# An antibody Fv against a Finegoldia DUF1292 protein

The starting design was an antibody Fv modelled against the strands and loops of a DUF1292 domain-containing protein from Finegoldia, with VL also reaching a helix. All structures and binding outcomes here came from prediction, not measurement.

Target: METIKLYDENNNEKEFKIINTFGMDDDNYCVLEDVSNGENVILKYIENDEQIEFIGLENENELNDAIEVYEDLMNSQKEQ

Starting design: VH: QITLKESGPTLVKPTQTLTLTCTFSGFSLSTDIFIISWIRQPPGKALEWLASIELDDDKYYNPSLKSRLTVTKDTSKNQVVLTMTNMDPVDTATYYCARELLLRIDYWGQGTLVTVSS VL: DIQMTQSPSSLSTSVGDRVTITCRASQDIQVQLAWYQQKPGKAPKLLIYDASRLKSGVASRFSGSGSGTDFTFTISSLQPEDVATYFCQQNYNETLTFGQGTKLEIK

A model of the two together, with the target as the first chain:
Amino acid sequence: METIKLYDENNNEKEFKIINTFGMDDDNYCVLEDVSNGENVILKYIENDEQIEFIGLENENELNDAIEVYEDLMNSQKEQ
Amino acid sequence: QITLKESGPTLVKPTQTLTLTCTFSGFSLSTDIFIISWIRQPPGKALEWLASIELDDDKYYNPSLKSRLTVTKDTSKNQVVLTMTNMDPVDTATYYCARELLLRIDYWGQGTLVTVSS
Amino acid sequence: DIQMTQSPSSLSTSVGDRVTITCRASQDIQVQLAWYQQKPGKAPKLLIYDASRLKSGVASRFSGSGSGTDFTFTISSLQPEDVATYFCQQNYNETLTFGQGTKLEIK
């Protein structure tokens, strides 16, 4: 499983599994699973050739929209 | 600029061990996001994934070939090494090293053709 | 493991034509699929990721669609420089598997 290490505001290391990536409008998102507790988080990312930046979502509306898009992707699995 | 280059022998005899080195530049395995993957393509056939290695030395192998493969890294030299034992003529292929980011391969080396023949 | 079945295996058509290539996954992979272009004698190049997201710098005539098990790659208007082999790759789990490829030629 592809994993990444990110640091919180207290400089504590947290390890995440990369579960999914998806897009919404012009933005790119990833779904990460915290290895320590199994909780999922959604982050936005920006990449160039040399580096990638993970960015928190700006507000609750963006989060709710991203969750809806992700749930729609999961719903394609549930419908036969 | 991102580059990866495969080096090693181009002719190997059956039963010998193949050792290939991937030398890359423009990024480092000292970052915790990039993965180096080895992939081969027999002439006229589909690509086949062989092995991958992460920054933290986690390693993944194609299950059908796992007993023959070893992947290692040297982060100070920006190198990843693939070893494949007991080579056979059916292993003749172009061997690529590649950079994986976010579940996809964004840069490939030019490839090196390895011929296994008496 | 997840098997990728690609069709057609080869296609010959004219400049300006619409080209359609399909991949089918042996299980639901959501949108975790990438499309690559490989020109003769060169390494593959990533065109599309997440089934439909165009890689930066890739021409807009390339597109992808699908989710679950059925995926489509389209060239809206074929250009001479698009002569290549195209293949899909699933990225849903730790094992990478590729379609067998579609060789695209111009009549």

Numbering is sequential along each chain. Binder residues are marked VH or VL, and unmarked residues are the target's.

At the centre, VH Leu102 and VH Leu103 made backbone hydrogen bonds to Glu2 and rested against Ile18, Tyr45 and Ile52. VL lay across Asn20 and Thr21. Each variant was built on the best design so far, called the reference, and compared with it.

## The VH loops and the VL rim

The first variant was VH E54L+R104E. VH Glu54 had hydrogen-bonded to Thr3, while VH Arg104 bonded to Tyr45 and formed a salt bridge with Glu47. Carrying both replacements, the modelled complex appeared far less stable than the reference. No reliable pose emerged, but a carboxylate facing Glu47 plausibly turned attraction into repulsion.

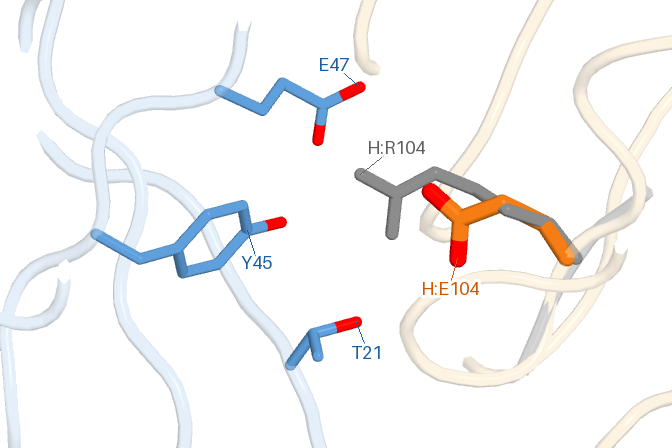
VH R104E is shown with the old side chain gray, the new one orange, and target Thr21, Tyr45 and Glu47 blue. Only one of the repeated predictions is pictured each time, with dashes for its possible hydrogen bonds; the discussion ignores those that don't recur across predictions.

VH D32N+L101A replaced a CDR-H1 aspartate without steady contacts and a CDR-H3 leucine that grazed Glu2 and Glu47. With these in place, the binder was predicted to outbind the reference, and both were kept. VH Asn32 bonded to the Lys5 backbone, and VH Phe34 settled against Glu50 and Ile52. Shedding a negative charge near an acidic target may have helped, as may the smaller alanine.

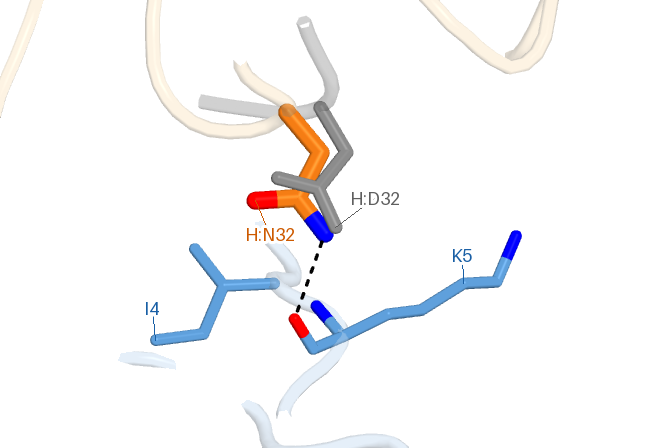
VH D32N is shown with target Ile4 and Lys5.

VH E54Y + VL Q30Y changed a glutamate now only brushing Met1, Glu2 and Thr3, and a glutamine that bonded to Asn20 and touched Met74. The takeaway was that predicted binding deteriorated. VH Tyr54 gained nothing, and VL Tyr30 lay against Gln77 instead. Losing the Asn20 bond without compensation may have contributed.

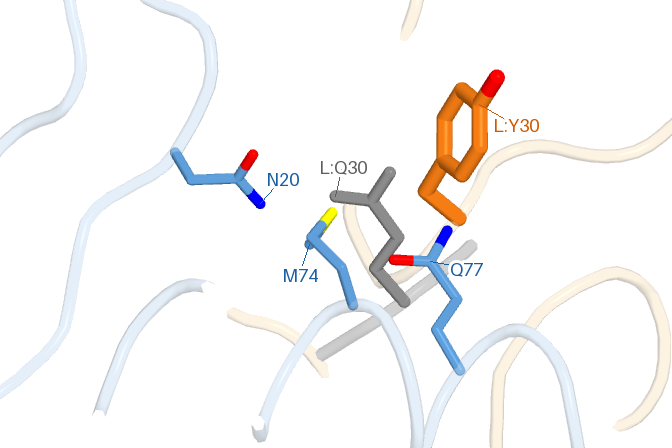
VL Q30Y is shown with target Asn20, Met74 and Gln77.

VH F27W+I33V altered a phenylalanine skimming Glu50 and an isoleucine seated on Ile4 and Ile52. Predicted binding held, and the reference stayed. VH Trp27 remained peripheral, while VH Val33 met Ile4, Ile52 and Phe54, suggesting that this hydrophobic patch accepted a smaller side chain.

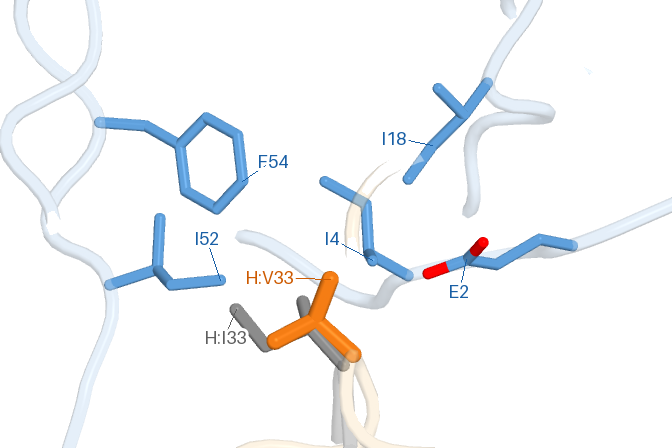
VH I33V is shown with target Glu2, Ile4, Ile18, Ile52 and Phe54.

VH F34Y+E54R added a hydroxyl to the ring lying on Glu50, Gln51 and Ile52, and reversed the charge near Thr3. Predicted affinity was compromised. VH Tyr34 bonded to the Glu50 and Gln51 backbones and VH Arg54 to Thr3, while VH Tyr107 lost its packing against Asp49. The contacts did not readily explain the decline.

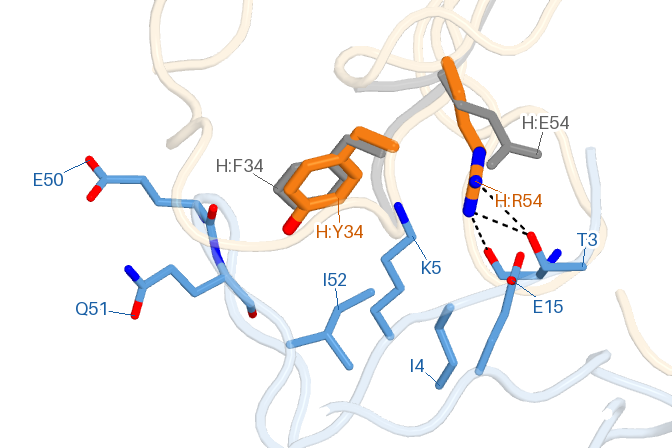
VH F34Y+E54R is shown with target residues including Thr3, Glu50, Gln51 and Ile52.

VL Y49S+E94W replaced a framework tyrosine grazing Asn28 and a CDR-L3 glutamate resting on Met1. Relative to the reference, it was expected to bind worse. VL Trp94 still met Met1, VL Ser49 had no steady partner, and CDR-H3 lost contacts with Asn20 and Thr21. The tyrosine may have braced that loop.

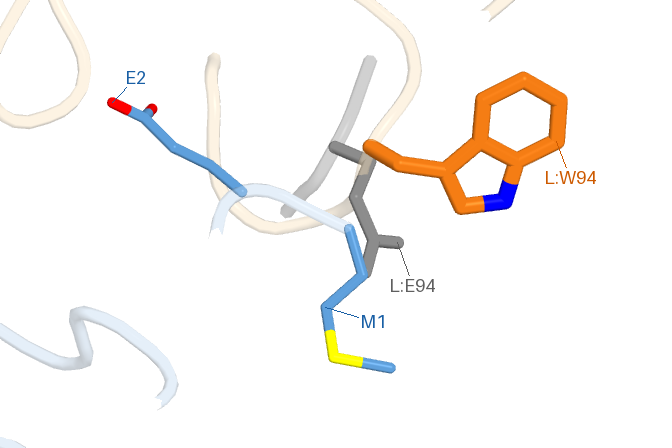
VL E94W is shown with target Met1 and Glu2.

## The Asp49 loop and the Thr21 strand

VH Y60L+R99S replaced side chains that bonded to the backbones of Met1 and Asp49, respectively. Carrying this pair, the modelled complex appeared far less stable. It had no dependable pose, perhaps because leucine cannot make the first bond and serine is too short for the second.

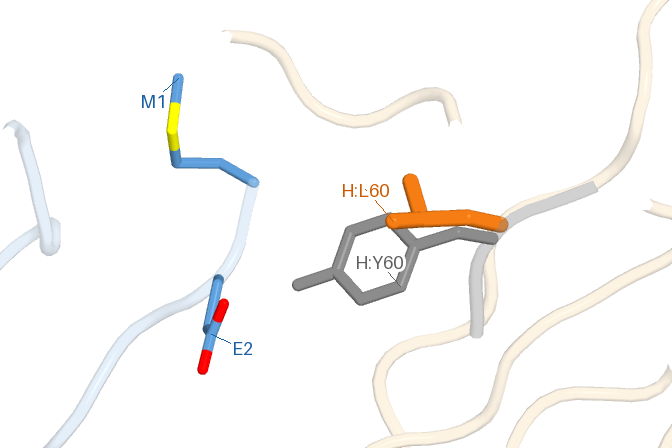
VH Y60L, laid onto the earlier pose, is shown with target Met1 and Glu2.

VH I33F+R104K enlarged the residue on Ile4 and Ile52 and exchanged the arginine that engaged Thr21, Tyr45 and Glu47. With these in place, the binder was predicted to match the reference, which was retained. VH Phe33 additionally reached Leu6 and Phe54, while VH Lys104 kept only the Glu47 salt bridge. Either the charge sufficed or the extra packing offset the lost hydrogen bonds.

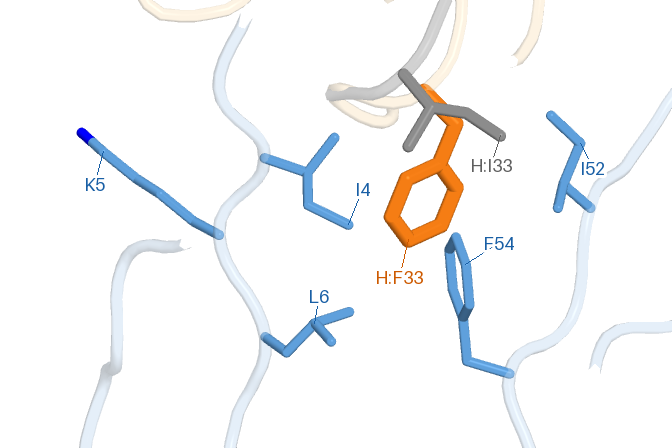
VH I33F is shown with target Ile4, Lys5, Leu6, Ile52 and Phe54.

VH N32T+Y107F + VL V31N changed the asparagine bonded to Lys5, the tyrosine bonded to Asp49 and a valine grazing Leu73. The upshot was better predicted binding, and this became the reference. Both VH bonds disappeared, though VH Phe107 still leaned on Asp49. VL Asn31 bonded to Asn20 and the Thr21 backbone and pressed against Leu73. An amide plausibly suited this polar stretch of strand, but its effect was not isolated.

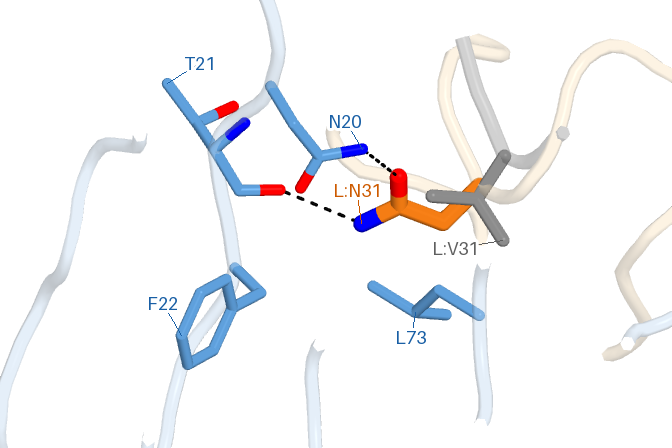
VL V31N is shown with target Asn20, Thr21, Phe22 and Leu73.

VH E54Y + VL D50M replaced the glutamate brushing the target's N-terminus and a CDR-L2 aspartate bonded to Thr21. Predicted binding worsened sharply. The Fv could not be placed reliably, possibly in part because methionine is a poor substitute for a short hydrogen-bond acceptor.

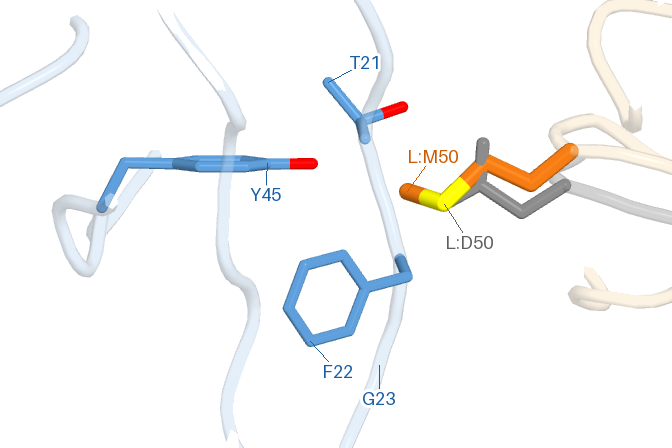
VL D50M is shown with target Thr21, Phe22, Gly23 and Tyr45.

VH E54D+F107G + VL R53F shortened that same glutamate, removed the ring on Asp49 and replaced an arginine that touched Gly23 and bonded to Asn28. Predicted affinity was severely compromised. With no trustworthy pose, lost packing and lost polar contacts could not be separated as causes.

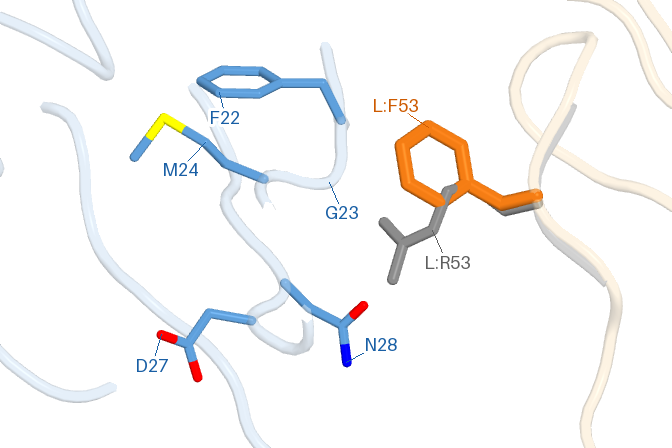
VL R53F, laid onto the earlier pose, is shown with target Phe22, Gly23, Met24, Asp27 and Asn28.

VH T32G+E100I+F107Y changed a threonine without steady contacts, a glutamate near the like-charged Glu2 and the ring on Asp49. Relative to the reference, it was expected to bind worse. VH Ile100 removed the charge conflict and VH Tyr107 regained its Asp49 bond, but VH Phe34 left Ile52 and VL Asn31 lost its Asn20 bond. Those losses may have outweighed the local gains.

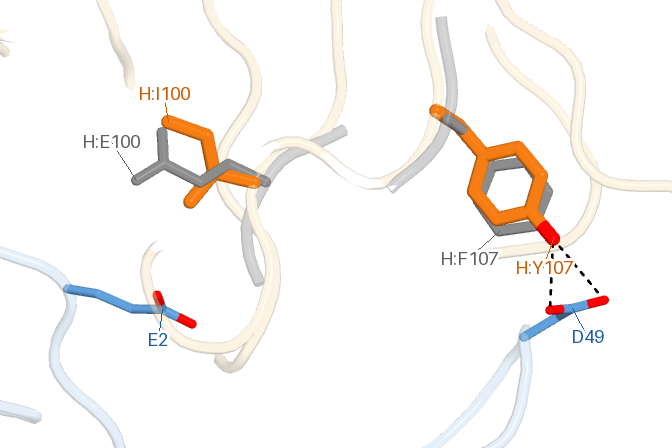
VH F107Y+E100I is shown with target Glu2 and Asp49.

VH R99S + VL Q32R replaced the arginine holding the Asp49 backbone and a glutamine that touched Asn20 and bonded to the Thr21 backbone. Carrying these, the modelled complex appeared far less stable. VL Arg32 bonded to Asn20 and Thr21, but the pose shifted: VH Ser99 had no steady partner, VH Ile2 left Asp49 and Glu50, and VH Ile33 left Ile52. This suggested an anchoring role for VH Arg99.

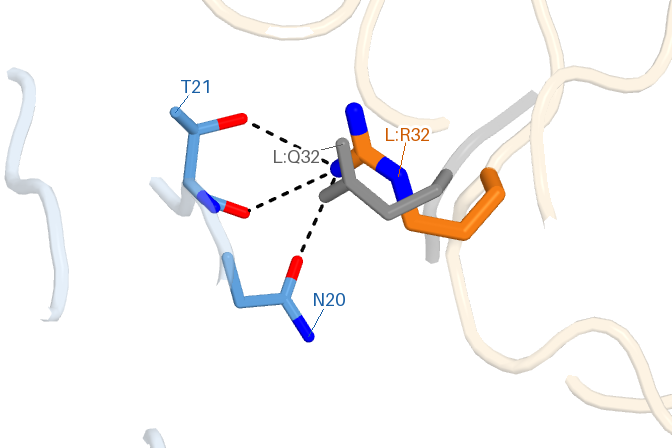
VL Q32R is shown with target Asn20 and Thr21.

## The helix edge and the CDR-H3 centre

VL Q30Y+N93S replaced the glutamine engaging Asn20 and Met74 and a CDR-L3 asparagine with no steady contact. With both in place, the binder was predicted to outbind the reference, and succeeded it. VL Tyr30 lay against Met74, while VL Ser93 stayed off the target. The same tyrosine had earlier met Gln77 in a losing variant. Here VH Glu54 was intact and VL Asn31 held Asn20, perhaps freeing the ring to cover methionine, although the serine may also have contributed.

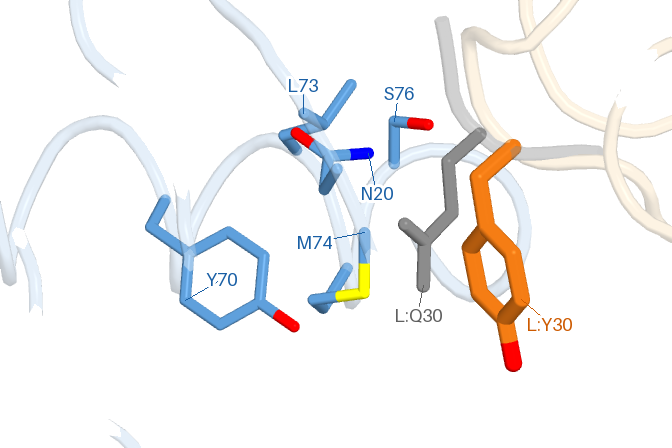
VL Q30Y is shown with target Asn20, Tyr70, Leu73, Met74 and Ser76.

VH I35R+R99K+L102N changed an isoleucine on Glu2, the arginine at Asp49 and the leucine nestled among Tyr45, Ile52 and Phe54. The takeaway was a steep deterioration in predicted binding. No pose was dependable. A polar amide probably suited that hydrophobic patch poorly, though either other replacement could have hurt too.

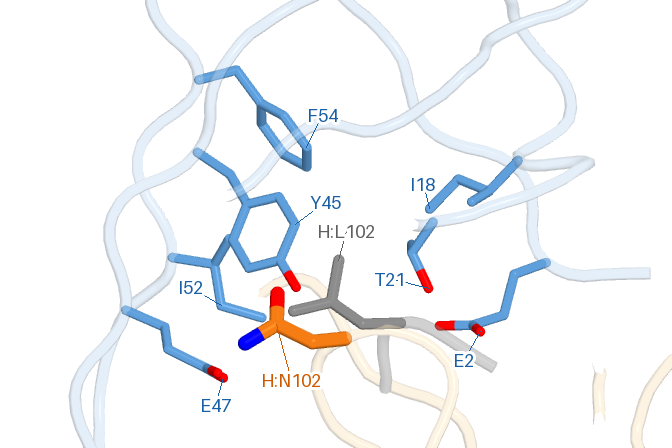
VH L102N, laid onto the earlier pose, is shown with target residues including Glu2, Tyr45, Ile52 and Phe54.

VH T32W+A101H enlarged a threonine now skimming Thr3, Ile4 and Lys5 and an alanine grazing Glu2 and Ile52. Predicted binding worsened greatly. Both new rings met Ile52, with VH Trp32 also touching Gln51 and VH His101 bonding to Glu47. VH Phe34 lost Glu50 and Ile52, suggesting that the added bulk displaced useful packing.

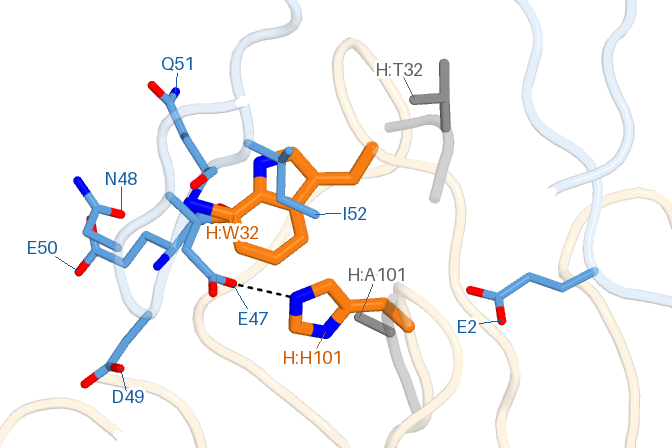
VH T32W+A101H is shown with target Glu2 and Glu47 through Ile52.

## What the target wants from a binder

The best design carried VH D32T+L101A+Y107F and VL Q30Y+V31N+N93S. It was predicted to bind far better than the start, with a confidently modelled interface.

Final design: VH: QITLKESGPTLVKPTQTLTLTCTFSGFSLSTTIFIISWIRQPPGKALEWLASIELDDDKYYNPSLKSRLTVTKDTSKNQVVLTMTNMDPVDTATYYCAREALLRIDFWGQGTLVTVSS VL: DIQMTQSPSSLSTSVGDRVTITCRASQDIYNQLAWYQQKPGKAPKLLIYDASRLKSGVASRFSGSGSGTDFTFTISSLQPEDVATYFCQQNYSETLTFGQGTKLEIK

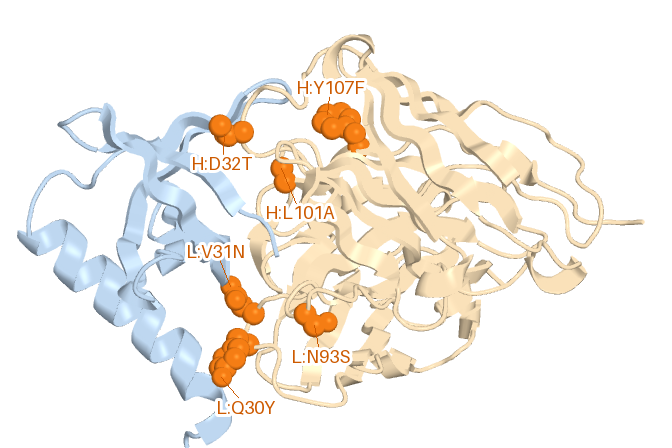
The final complex is shown with the target pale blue, the binder pale orange and side chains differing from the start as orange spheres.

Because replacements always came in groups, preferences at single positions remain inferences. The predictions favored a hydrophobic centre, with VH Ile33, VH Phe34, VH Leu102 and VH Leu103 covering Ile4, Ile18, Ile52 and Phe54. VH position 33 also tolerated valine or phenylalanine. Around this centre, they favored VH Arg99 at the Asp49 backbone, an aromatic ring at VH 107 and a positive charge at VH 104 facing Glu47. Short polar side chains, VL Asn31 and VL Asp50, suited the strand bearing Asn20 and Thr21, with VL Arg53 reaching Asn28 and VL Tyr30 on Met74.

The predictions favored modest, uncharged residues at VH 32 and VH 101 over a pair of bulky rings. They disfavored every variant that replaced VH Glu54 or VH Arg99, as well as those with an acid at VH 104 or an amide at VH 102. Extra hydrogen bonds were a poor guide to predicted affinity when established packing was lost with them.